Editing an antibody Fv against a BTB domain-containing protein

Target, a BTB domain-containing protein from Bilateria: MNLMDSENRVVLNVGGIRHETYKATLKKIPATRLSRLTEALANYDPILNEYFFDRHPGVFAQVLNYYRTGKLHYPTDVCGPLFEEELEFWGLDSNQVEPCCWMTYTQVSVTTYK

Starting antibody Fv: VH: QVQLQESGPGLVAPSQSLSITCTVSGFSIAPYNMNWVRQPPGKGLEWLGMIDAFGRTYYNSALKSRLSISKDNSKSQVFLKMNSLHTDDTARYYCARLSRGKKTYWGQGTTVTVSS VL: DIVLTQSPASLSASVGETVTITCRASGNVFRILAWYQQKQGKSPQLLVYYASNLKDGVPSRFSGSGSGTQYSLKINSLQPDDFGSYYCQHVSRKSTFGGGTKLEIK

In silico complex, binder last:
């Protein structure tokens, strides 16, 4: 019997919200923060067996689904510049946003320059 | 610090194929859309195509039957191939990271002349 | 596919004048519209993103506006360094450029 399931999974705690996915899912986009996770990183907790990120959990939910599906959706509760900052942290490109989110993105893309 | 540098053949005969390489430094190309744009002498910018983080490609509809875009993330290179050249394909060819936001980067471009 | 129709195609103006360049999209681009300046022999340089946000270092005499399908770039009090070509751009899976506006000294 192949024991892939439990040993091939990873837990990500982002802003106090826990997410679980396969390690292979995170490898779909190489050279990104999520594709380079190792237990040697300072944010790995060996007792909880999880990685902690003090980042926006709503944006991260869309980030993780992007790795899963290849489709990036814009969450409605953040402004465009904040969304771009979060994607930069994950090493991703906001130009990947799906057309279905463009109307909402237009309403919240009035820029607060940081 | 960011640099995109195109390398192409300069002169190509009609009916032949064009191959251009974009070599990128200063950022990893893997998670970003990488684009090709051309500009014929004295004319405007024409978007050719893009390759995304998943290797999906999107092309200018008028040219898609002749275009192929690929990349090699480990070499930090993006490739353009265009088949069945004719003199109207004479242009300066750019690679670019295009963005809805402010982080856009362009190469210097490389001139390709299609002539007997 | 989105088509951007830019007008005028060319424009002559004197230093100190105010000019406006327009860009009409064939469909809603949701303010995902950029303006570029291109000097002779150079690569395009970003001026405006998200229809109205100036890139750092761009003089405040440049301004972008618009929504839906109609957008404009306004240049107040033209300076000698402002002459060149201007392009609007929509960035998506299939990006597109306007036809360009050549701004010349009168």
């Amino acid at each position: 019997m192949n024991l892939m399931d439990s040993e091939n999974r990873v837990v990500l705690n982002v802003g106090g919200i826990r997410h679980e996915t396969y390690k292979a899912t995170l490898k779909k986009i190489p050279a990104t923060r999520l594709s380079r996770l190792t237990e040697a990183l300072a944010n790995y907790d060996p007792i909880l067996n999880e990685y902690f990120f003090d980042r926006h959990p709503g944006v991260f939910a869309q980030v993780l689904n992007y790795y899963r599906t290849g489709k990036l959706h814009y969450p409605t509760d953040v402004c465009g510049p904040l969304f771009e900052e979060e994607l930069e942290f994950w090493g991703l490109d906001s130009n990947q946003v799906e057309p279905c989110c463009w109307m909402t993105y237009t309403q919240v893309s009035v820029t607060t320059y940081k | 610090q960011v640099q995109l540098q195109e390398s192409g053949p300069g002169l190509v005969a009609p009916s032949q194929s064009l191959s251009i390489t974009c070599t990128v430094s200063g950022f990893s190309i893997a998670p970003y859309n990488m684009n090709w744009v051309r500009q014929p002498p004295g004319k405007g910018l024409e978007w050719l195509g893009m390759i995304d983080a998943f290797g999906r490609t999107y092309y200018n509809s008028a040219l898609k039957s002749r275009l192929s875009i690929s990349k090699d993330n480990s070499k930090s290179q993006v490739f353009l191939k265009m088949n069945s050249l004719h003199t109207d394909d004479t242009a300066r060819y750019y690679c670019a990271r295009l963005s809805r936001g402010k982080k856009t980067y362009w190469g210097q471009g490389t001139t390709v002349t299609v002539s007997s | 596919d989105i088509v951007l129709t830019q007008s005028p195609a060319s424009l002559s103006a004197s230093v100190g004048e105010t000019v406006t360049i327009t860009c009409r999209a064939s469909g809603n681009v949701f303010r995902i519209l950029a303006w570029y300046q291109q000097k002779q022999g150079k690569s395009p340089q970003l001026l405006v993103y998200y229809a109205s946000n100036l890139k750092d270092g761009v003089p405040s005499r440049f301004s972008g506006s618009g929504s839906g399908t109609q957008y404009s770039l306004k240049i107040n009090s033209l300076q000698p360094d402002d002459f060149g070509s201007y392009y609007c751009q929509h960035v998506s899976r299939k990006s597109t450029f306007g036809g360009g506006t050549k701004l010349e000294i009168k």

Binder residues carry H: or L: for the heavy or light chain, target residues have no prefix, and numbering is sequential along each chain. The heavy chain initially covered Lys28 to Thr32, Tyr66, Gly70 and the stretch from Glu88 to Gln96, while the light chain met Glu98, Trp102 and Met103. All structures and outcomes here were computed, not measured. Each trial was compared with the best design so far, called the template.

Trial 1 made H:Tyr32His and H:Arg100Ile. The tyrosine had rested on Asp93, and the arginine had hydrogen-bonded to Ser94 and Asn95. Computationally, this binder compared favorably with the template and replaced it. The histidine hydrogen-bonded to Asp93, while the isoleucine packed against Ser94, Asn95 and Tyr105. Either a polar partner for the carboxylate or nonpolar packing on the ring could have helped.

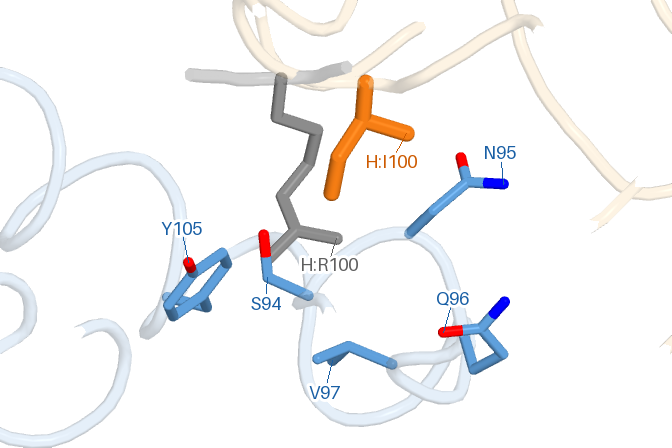
H:Arg100Ile near Ser94, Asn95 and Tyr105, with the old side chain gray, the new one orange and target residues blue. Throughout, dashed lines are the polar contacts of just the one model drawn; the discussion ignores those that don't recur across predictions.

Trial 2 combined H:Asn33Gly, removing a hydrogen bond to Gln96, with H:Gly101His, at a position without steady contact. The pair increased predicted affinity and was kept. The histidine reached Glu84, and H:His32 now also packed on Asp93, which may have outweighed the lost bond.

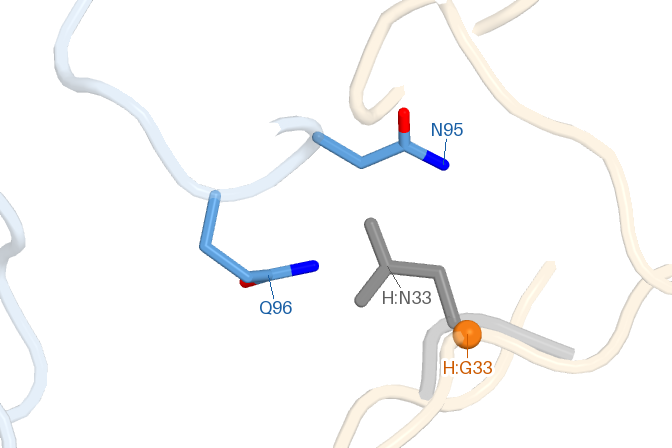
H:Asn33Gly near Asn95 and Gln96.

Trial 3 tried L:Phe30Gly and L:Val91Phe. The phenylalanine had lain against Trp102 and Met103, and the valine had grazed Asn95. The result was a likely tie on binding, so the template stayed. The new ring packed on Asn95, perhaps offsetting the packing lost at L:30.

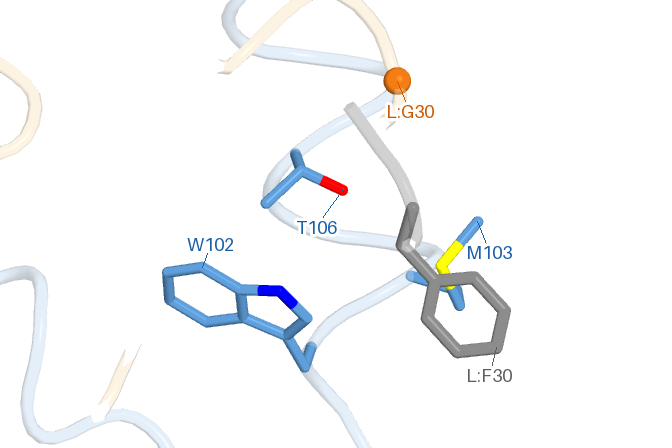
L:Phe30Gly near Trp102, Met103 and Thr106.

Trial 4 made H:Phe54Trp and L:Ser52Gly. The phenylalanine had nestled among Lys28, Ile29, Tyr66 and Gly70, while the serine had brushed Val110. The edits were predicted to be detrimental and were dropped. Tryptophan additionally reached Tyr67 and Thr69, and glycine made no steady contact. Touching more target evidently did not ensure a better fit.

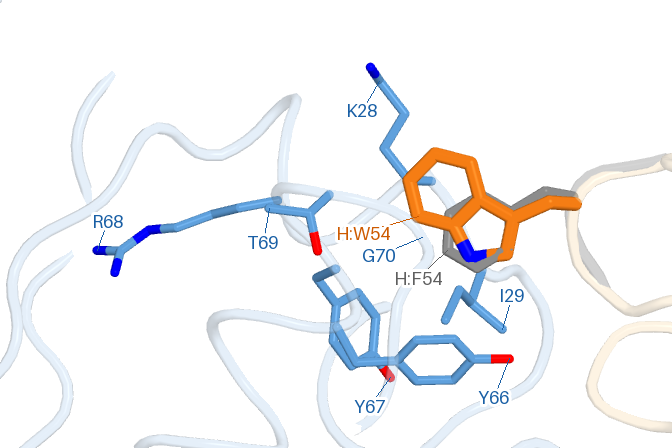
H:Phe54Trp among Lys28, Ile29, Tyr66, Tyr67, Thr69 and Gly70.

Trial 5 combined H:Gly33Arg, H:Asp52Ser, H:Lys103Asn and L:Tyr50Met. The glycine and aspartate had grazed Asp93 and Gln96 respectively, the lysine had formed a salt bridge with Glu88, and the tyrosine had hydrogen-bonded to Glu84 and Tyr105. Modelled binding was poorer than the template's. Arginine packed on Gln96 and methionine on Thr106 and Ser109, probably too little return for the lost polar bonds, including one from H:Arg56 to Gly70.

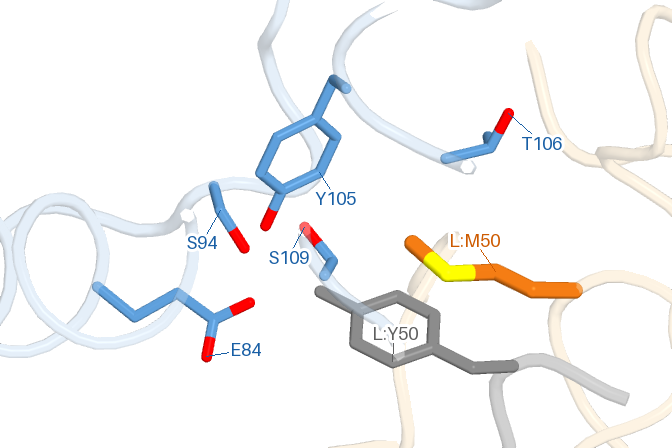
L:Tyr50Met near Glu84, Tyr105, Thr106 and Ser109.

Trial 6 made H:Ser28Ile and H:Asp52Leu, replacing residues in faint contact with Ala31 and Gln96 respectively. Predicted affinity fell sharply, and the template stood. The complex could not be modelled reliably, so contacts offered no explanation.

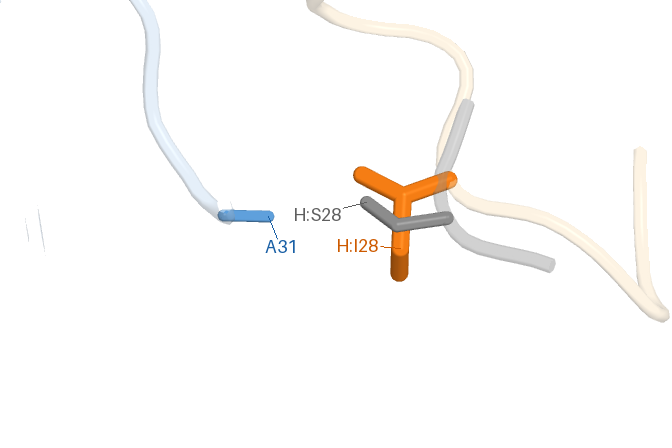
H:Ser28Ile near Ala31.

Trial 7 paired L:Phe30Tyr with L:Ile32Gly. Both old residues had touched Trp102, with the phenylalanine also against Met103 and the isoleucine against Thr106. The pair likely lost on binding and was discarded. Tyrosine kept Met103, but neither position now covered Trp102, a plausible cost at such a large aromatic surface.

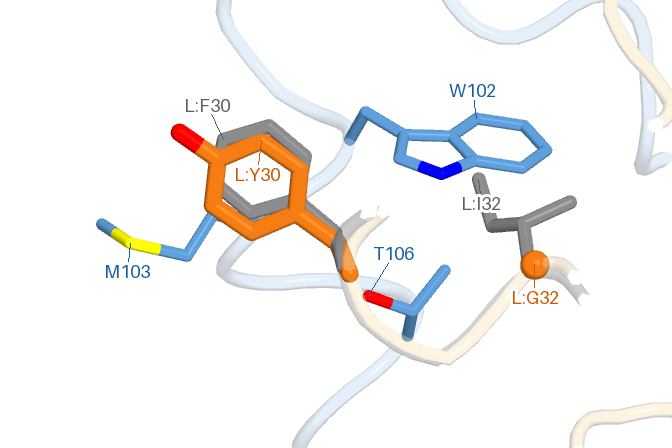
L:Phe30Tyr and L:Ile32Gly near Trp102, Met103 and Thr106.

Trial 8 made H:Arg56Asn, L:Arg31Lys, L:Ile32Met and L:Ser92Leu. The heavy-chain arginine had bonded to the Gly70 backbone, the light-chain arginine had touched Val110, and the other two had met Trp102. The set was predicted to harm binding and was dropped. Methionine and leucine retained Trp102, but both arginine contacts vanished and H:Ile100 left Asn95 and Tyr105, losses that may have dominated.

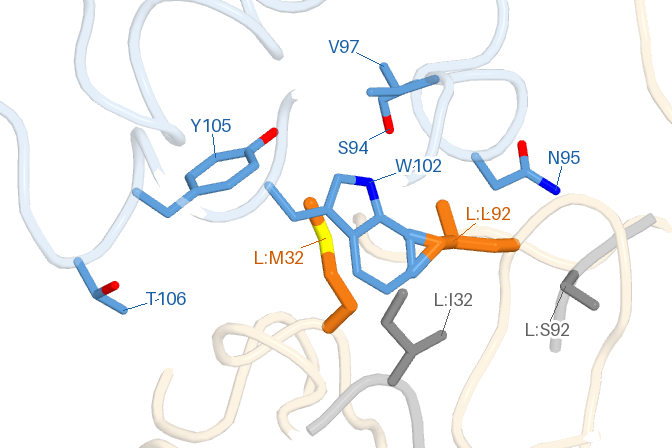
L:Ile32Met and L:Ser92Leu near Asn95, Trp102 and Tyr105.

Trial 9 combined H:Ile100Leu, L:Phe30Leu, L:Ile32Phe and L:Tyr50Asp. H:Ile100 had packed on Ser94, Asn95 and Tyr105, L:Phe30 and L:Ile32 had shared Trp102, and L:Tyr50 had bonded to Glu84 and Tyr105. Computed binding compared unfavorably with the template's. The leucines gave up Tyr105 and Met103 respectively, and aspartate brought a negative charge close to Glu84. Thinner packing and repulsion may both have contributed.

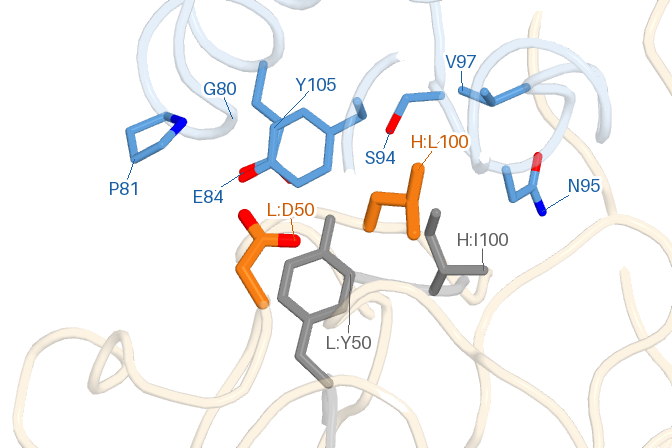
H:Ile100Leu and L:Tyr50Asp near Glu84, Asn95 and Tyr105.

Trial 10 made H:Ser99Gly, H:Thr104Gln, L:Val91Phe and L:Ser92Met. H:Ser99 and L:Val91 had skimmed Asn95, H:Thr104 had no steady partner, and L:Ser92 had touched Trp102. Together they raised predicted affinity and were carried forward. Phenylalanine, methionine and now H:Ile100 all packed on Trp102, while H:Asn73 reached Pro30. Enclosing the indole ring in nonpolar side chains was a plausible source of the gain.

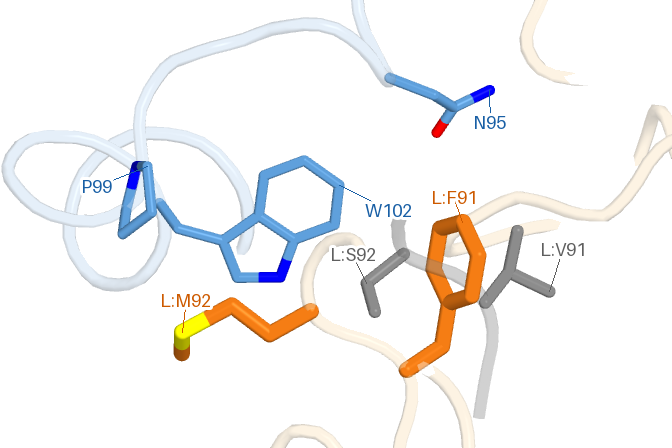
L:Ser92Met and L:Val91Phe near Asn95, Pro99 and Trp102.

Trial 11 tried H:His32Tyr, H:Leu98Val, H:Ile100Phe and L:Tyr50Glu. The histidine had bonded to Asp93, the leucine had grazed Asn95, the isoleucine had covered Trp102, Tyr105 and Thr106, and the tyrosine had met Thr106 and Val110. Binding was likely tied, so the template remained. Packing on Trp102 thinned and glutamate approached Glu84, but a new H:Gly33 backbone bond to Asp93 may have partly compensated. Like charges were therefore not always decisive.

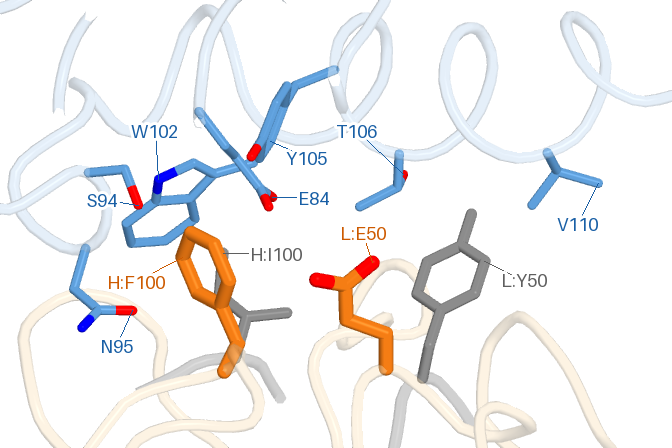
H:Ile100Phe and L:Tyr50Glu near Glu84, Asn95, Trp102 and Tyr105.

Trial 12 combined H:Phe54Tyr, H:Arg97Tyr, L:Phe30Val and L:Tyr50His. In order, the old residues had touched the Tyr66 pocket, Asp93 (faintly), Met103, and Thr106 with Val110. The combination was predicted to be detrimental and was dropped. The new tyrosines bonded to the Tyr66 and Tyr67 backbones and to Asp93. That perhaps failed to repay the lost L:50 packing and H:Ile100's lost backbone bond to Asn95.

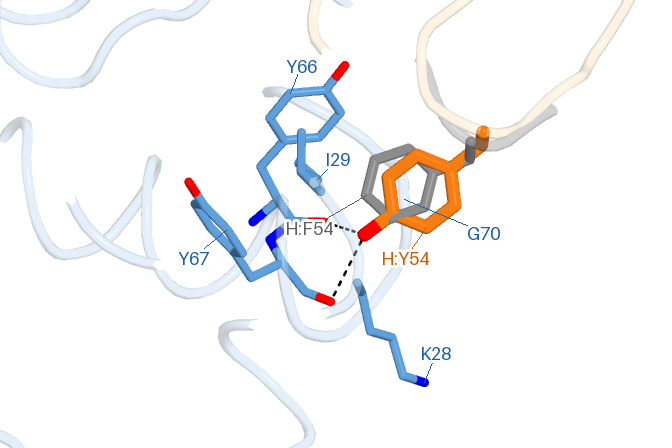
H:Phe54Tyr among Lys28, Ile29, Tyr66, Tyr67 and Gly70.

Trial 13 made only H:Pro31Phe, where proline had sat against Gly91. Computationally, this binder fared far worse than the template. No dependable pose emerged, so one could only guess that the ring was too bulky or that the loop needed proline's rigidity.

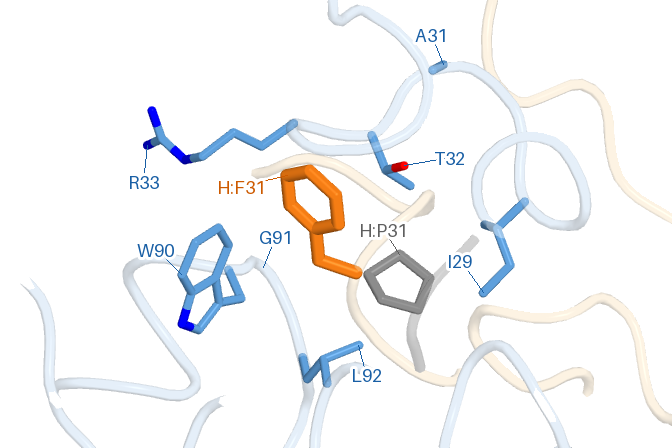
H:Pro31Phe near Thr32, Gly91 and Leu92.

Trial 14 made L:Ile32Gly alone, removing a side chain from Trp102. It increased predicted affinity and was kept. Glycine made no steady contact, but L:Phe91 added packing on Asn95, suggesting it had gained room. Unlike in trial 7, L:Phe30 was retained and L:Phe91 and L:Met92 covered Trp102, which may explain the different result.

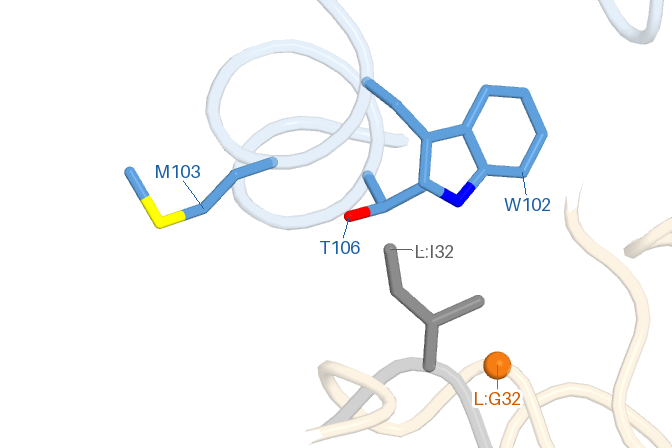
L:Ile32Gly near Trp102, Met103 and Thr106.

Trial 15 paired H:Arg56Val with L:Tyr50Phe, whose old side chains had hydrogen-bonded to the backbones of Gly70 and Thr106 respectively. The pair likely lost on binding and was discarded. Phenylalanine packed on Trp102 and Thr106, but the pose shifted and L:Phe91 left Asn95 and Trp102. The missing bonds may have helped hold the orientation.

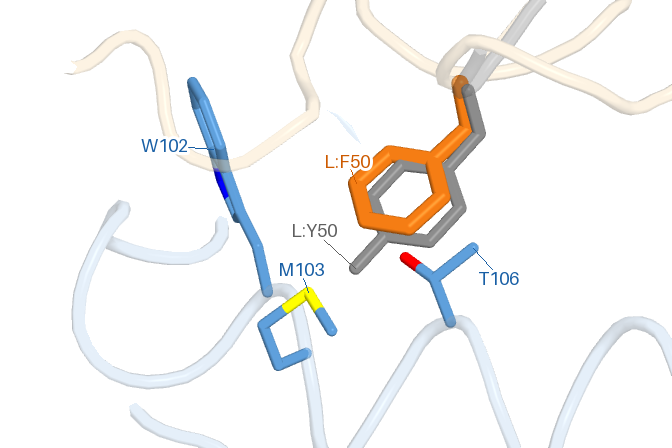
L:Tyr50Phe near Trp102, Met103 and Thr106, with the old binder laid onto the new pose.

Trial 16 made H:His101Asp, where histidine had rested on Thr111. The edit was predicted to be neutral and was not kept. Aspartate hydrogen-bonded to Asn95 instead, apparently an even exchange.

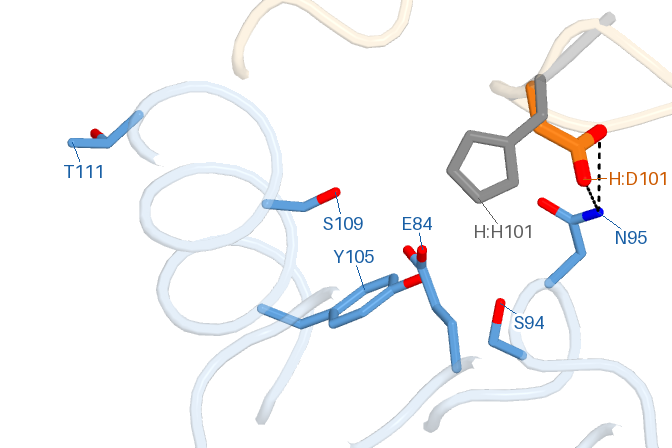
H:His101Asp near Asn95 and Thr111.

Trial 17 made H:Gly55Asp, at a position with no steady contact. Computed binding was comparable, and the template stayed. Aspartate found no partner either, probably explaining the indifference.

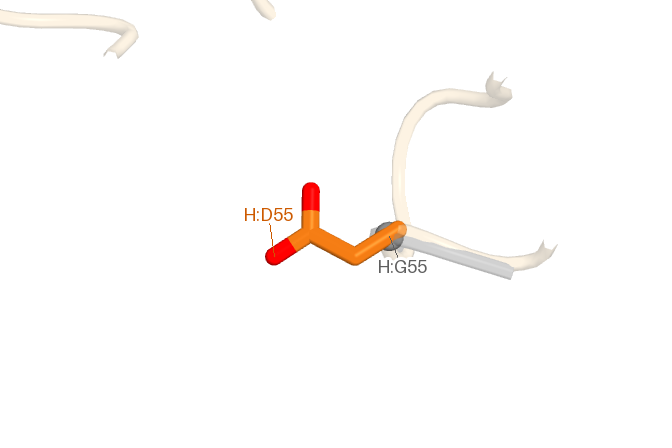
H:Gly55Asp, with no target residue close enough to draw.

Trial 18 combined H:Ala53Ser, H:Leu98Pro, L:Phe30Ile and L:Arg31Asn. The alanine had brushed Tyr66 and Gln96, the leucine had grazed Asn95, the phenylalanine had packed on Met103, and the arginine had been free. Predicted affinity dropped steeply. Serine bonded to Tyr66 and isoleucine spread over Pro99, Trp102 and Met103, but L:Phe91 lost Asn95 and Trp102. Proline may have distorted the third heavy-chain loop, though no trial isolated it.

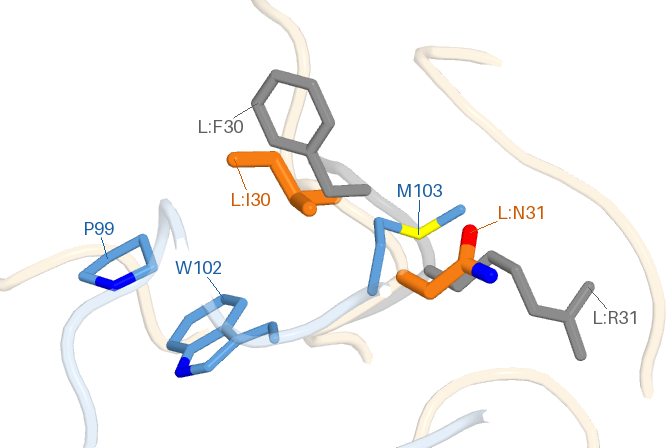
L:Phe30Ile and L:Arg31Asn near Pro99, Trp102 and Met103, with the old binder laid onto the new pose.

The best design was that of trial 14, with a confidently modelled interface and far better predicted binding than the start. It carried H:Tyr32His, H:Asn33Gly, H:Ser99Gly, H:Arg100Ile, H:Gly101His, H:Thr104Gln, L:Ile32Gly, L:Val91Phe and L:Ser92Met.

Final design: VH: QVQLQESGPGLVAPSQSLSITCTVSGFSIAPHGMNWVRQPPGKGLEWLGMIDAFGRTYYNSALKSRLSISKDNSKSQVFLKMNSLHTDDTARYYCARLGIHKKQYWGQGTTVTVSS VL: DIVLTQSPASLSASVGETVTITCRASGNVFRGLAWYQQKQGKSPQLLVYYASNLKDGVPSRFSGSGSGTQYSLKINSLQPDDFGSYYCQHFMRKSTFGGGTKLEIK

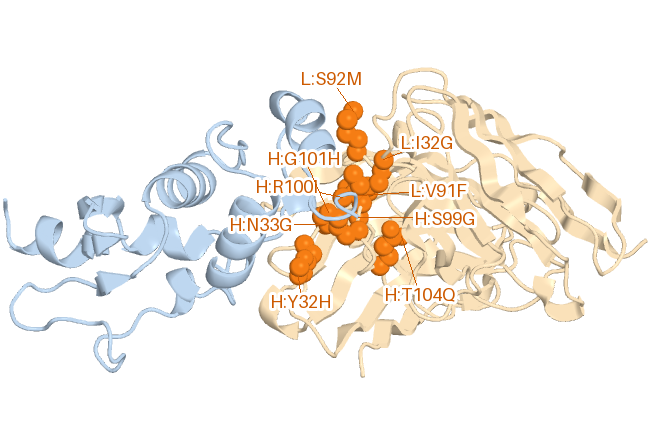
The final complex, with the target pale blue, the binder pale orange and side chains that differ from the start as orange spheres.

For this target, the predictions favored nonpolar cover for Trp102 from H:Ile100, L:Phe91 and L:Met92, with glycine at L:32 once that cover was present. Phenylalanines at L:30 and H:54 filled out the interface on Met103 and among Lys28, Ile29, Tyr66 and Gly70. The favored polar anchors were H:His32 on Asp93, H:Arg56 on the Gly70 backbone and L:Tyr50 on the Thr106 backbone, alongside the untested salt bridge from L:Arg93 to Glu98. H:55 and H:101 each tolerated aspartate.

The predictions argued most directly against phenylalanine in place of H:Pro31. Less certainly, because these edits came in groups, they disfavored enlarging H:Phe54, shortening H:Arg56, replacing L:Tyr50, placing proline at H:98, and making H:28 and H:52 hydrophobic together.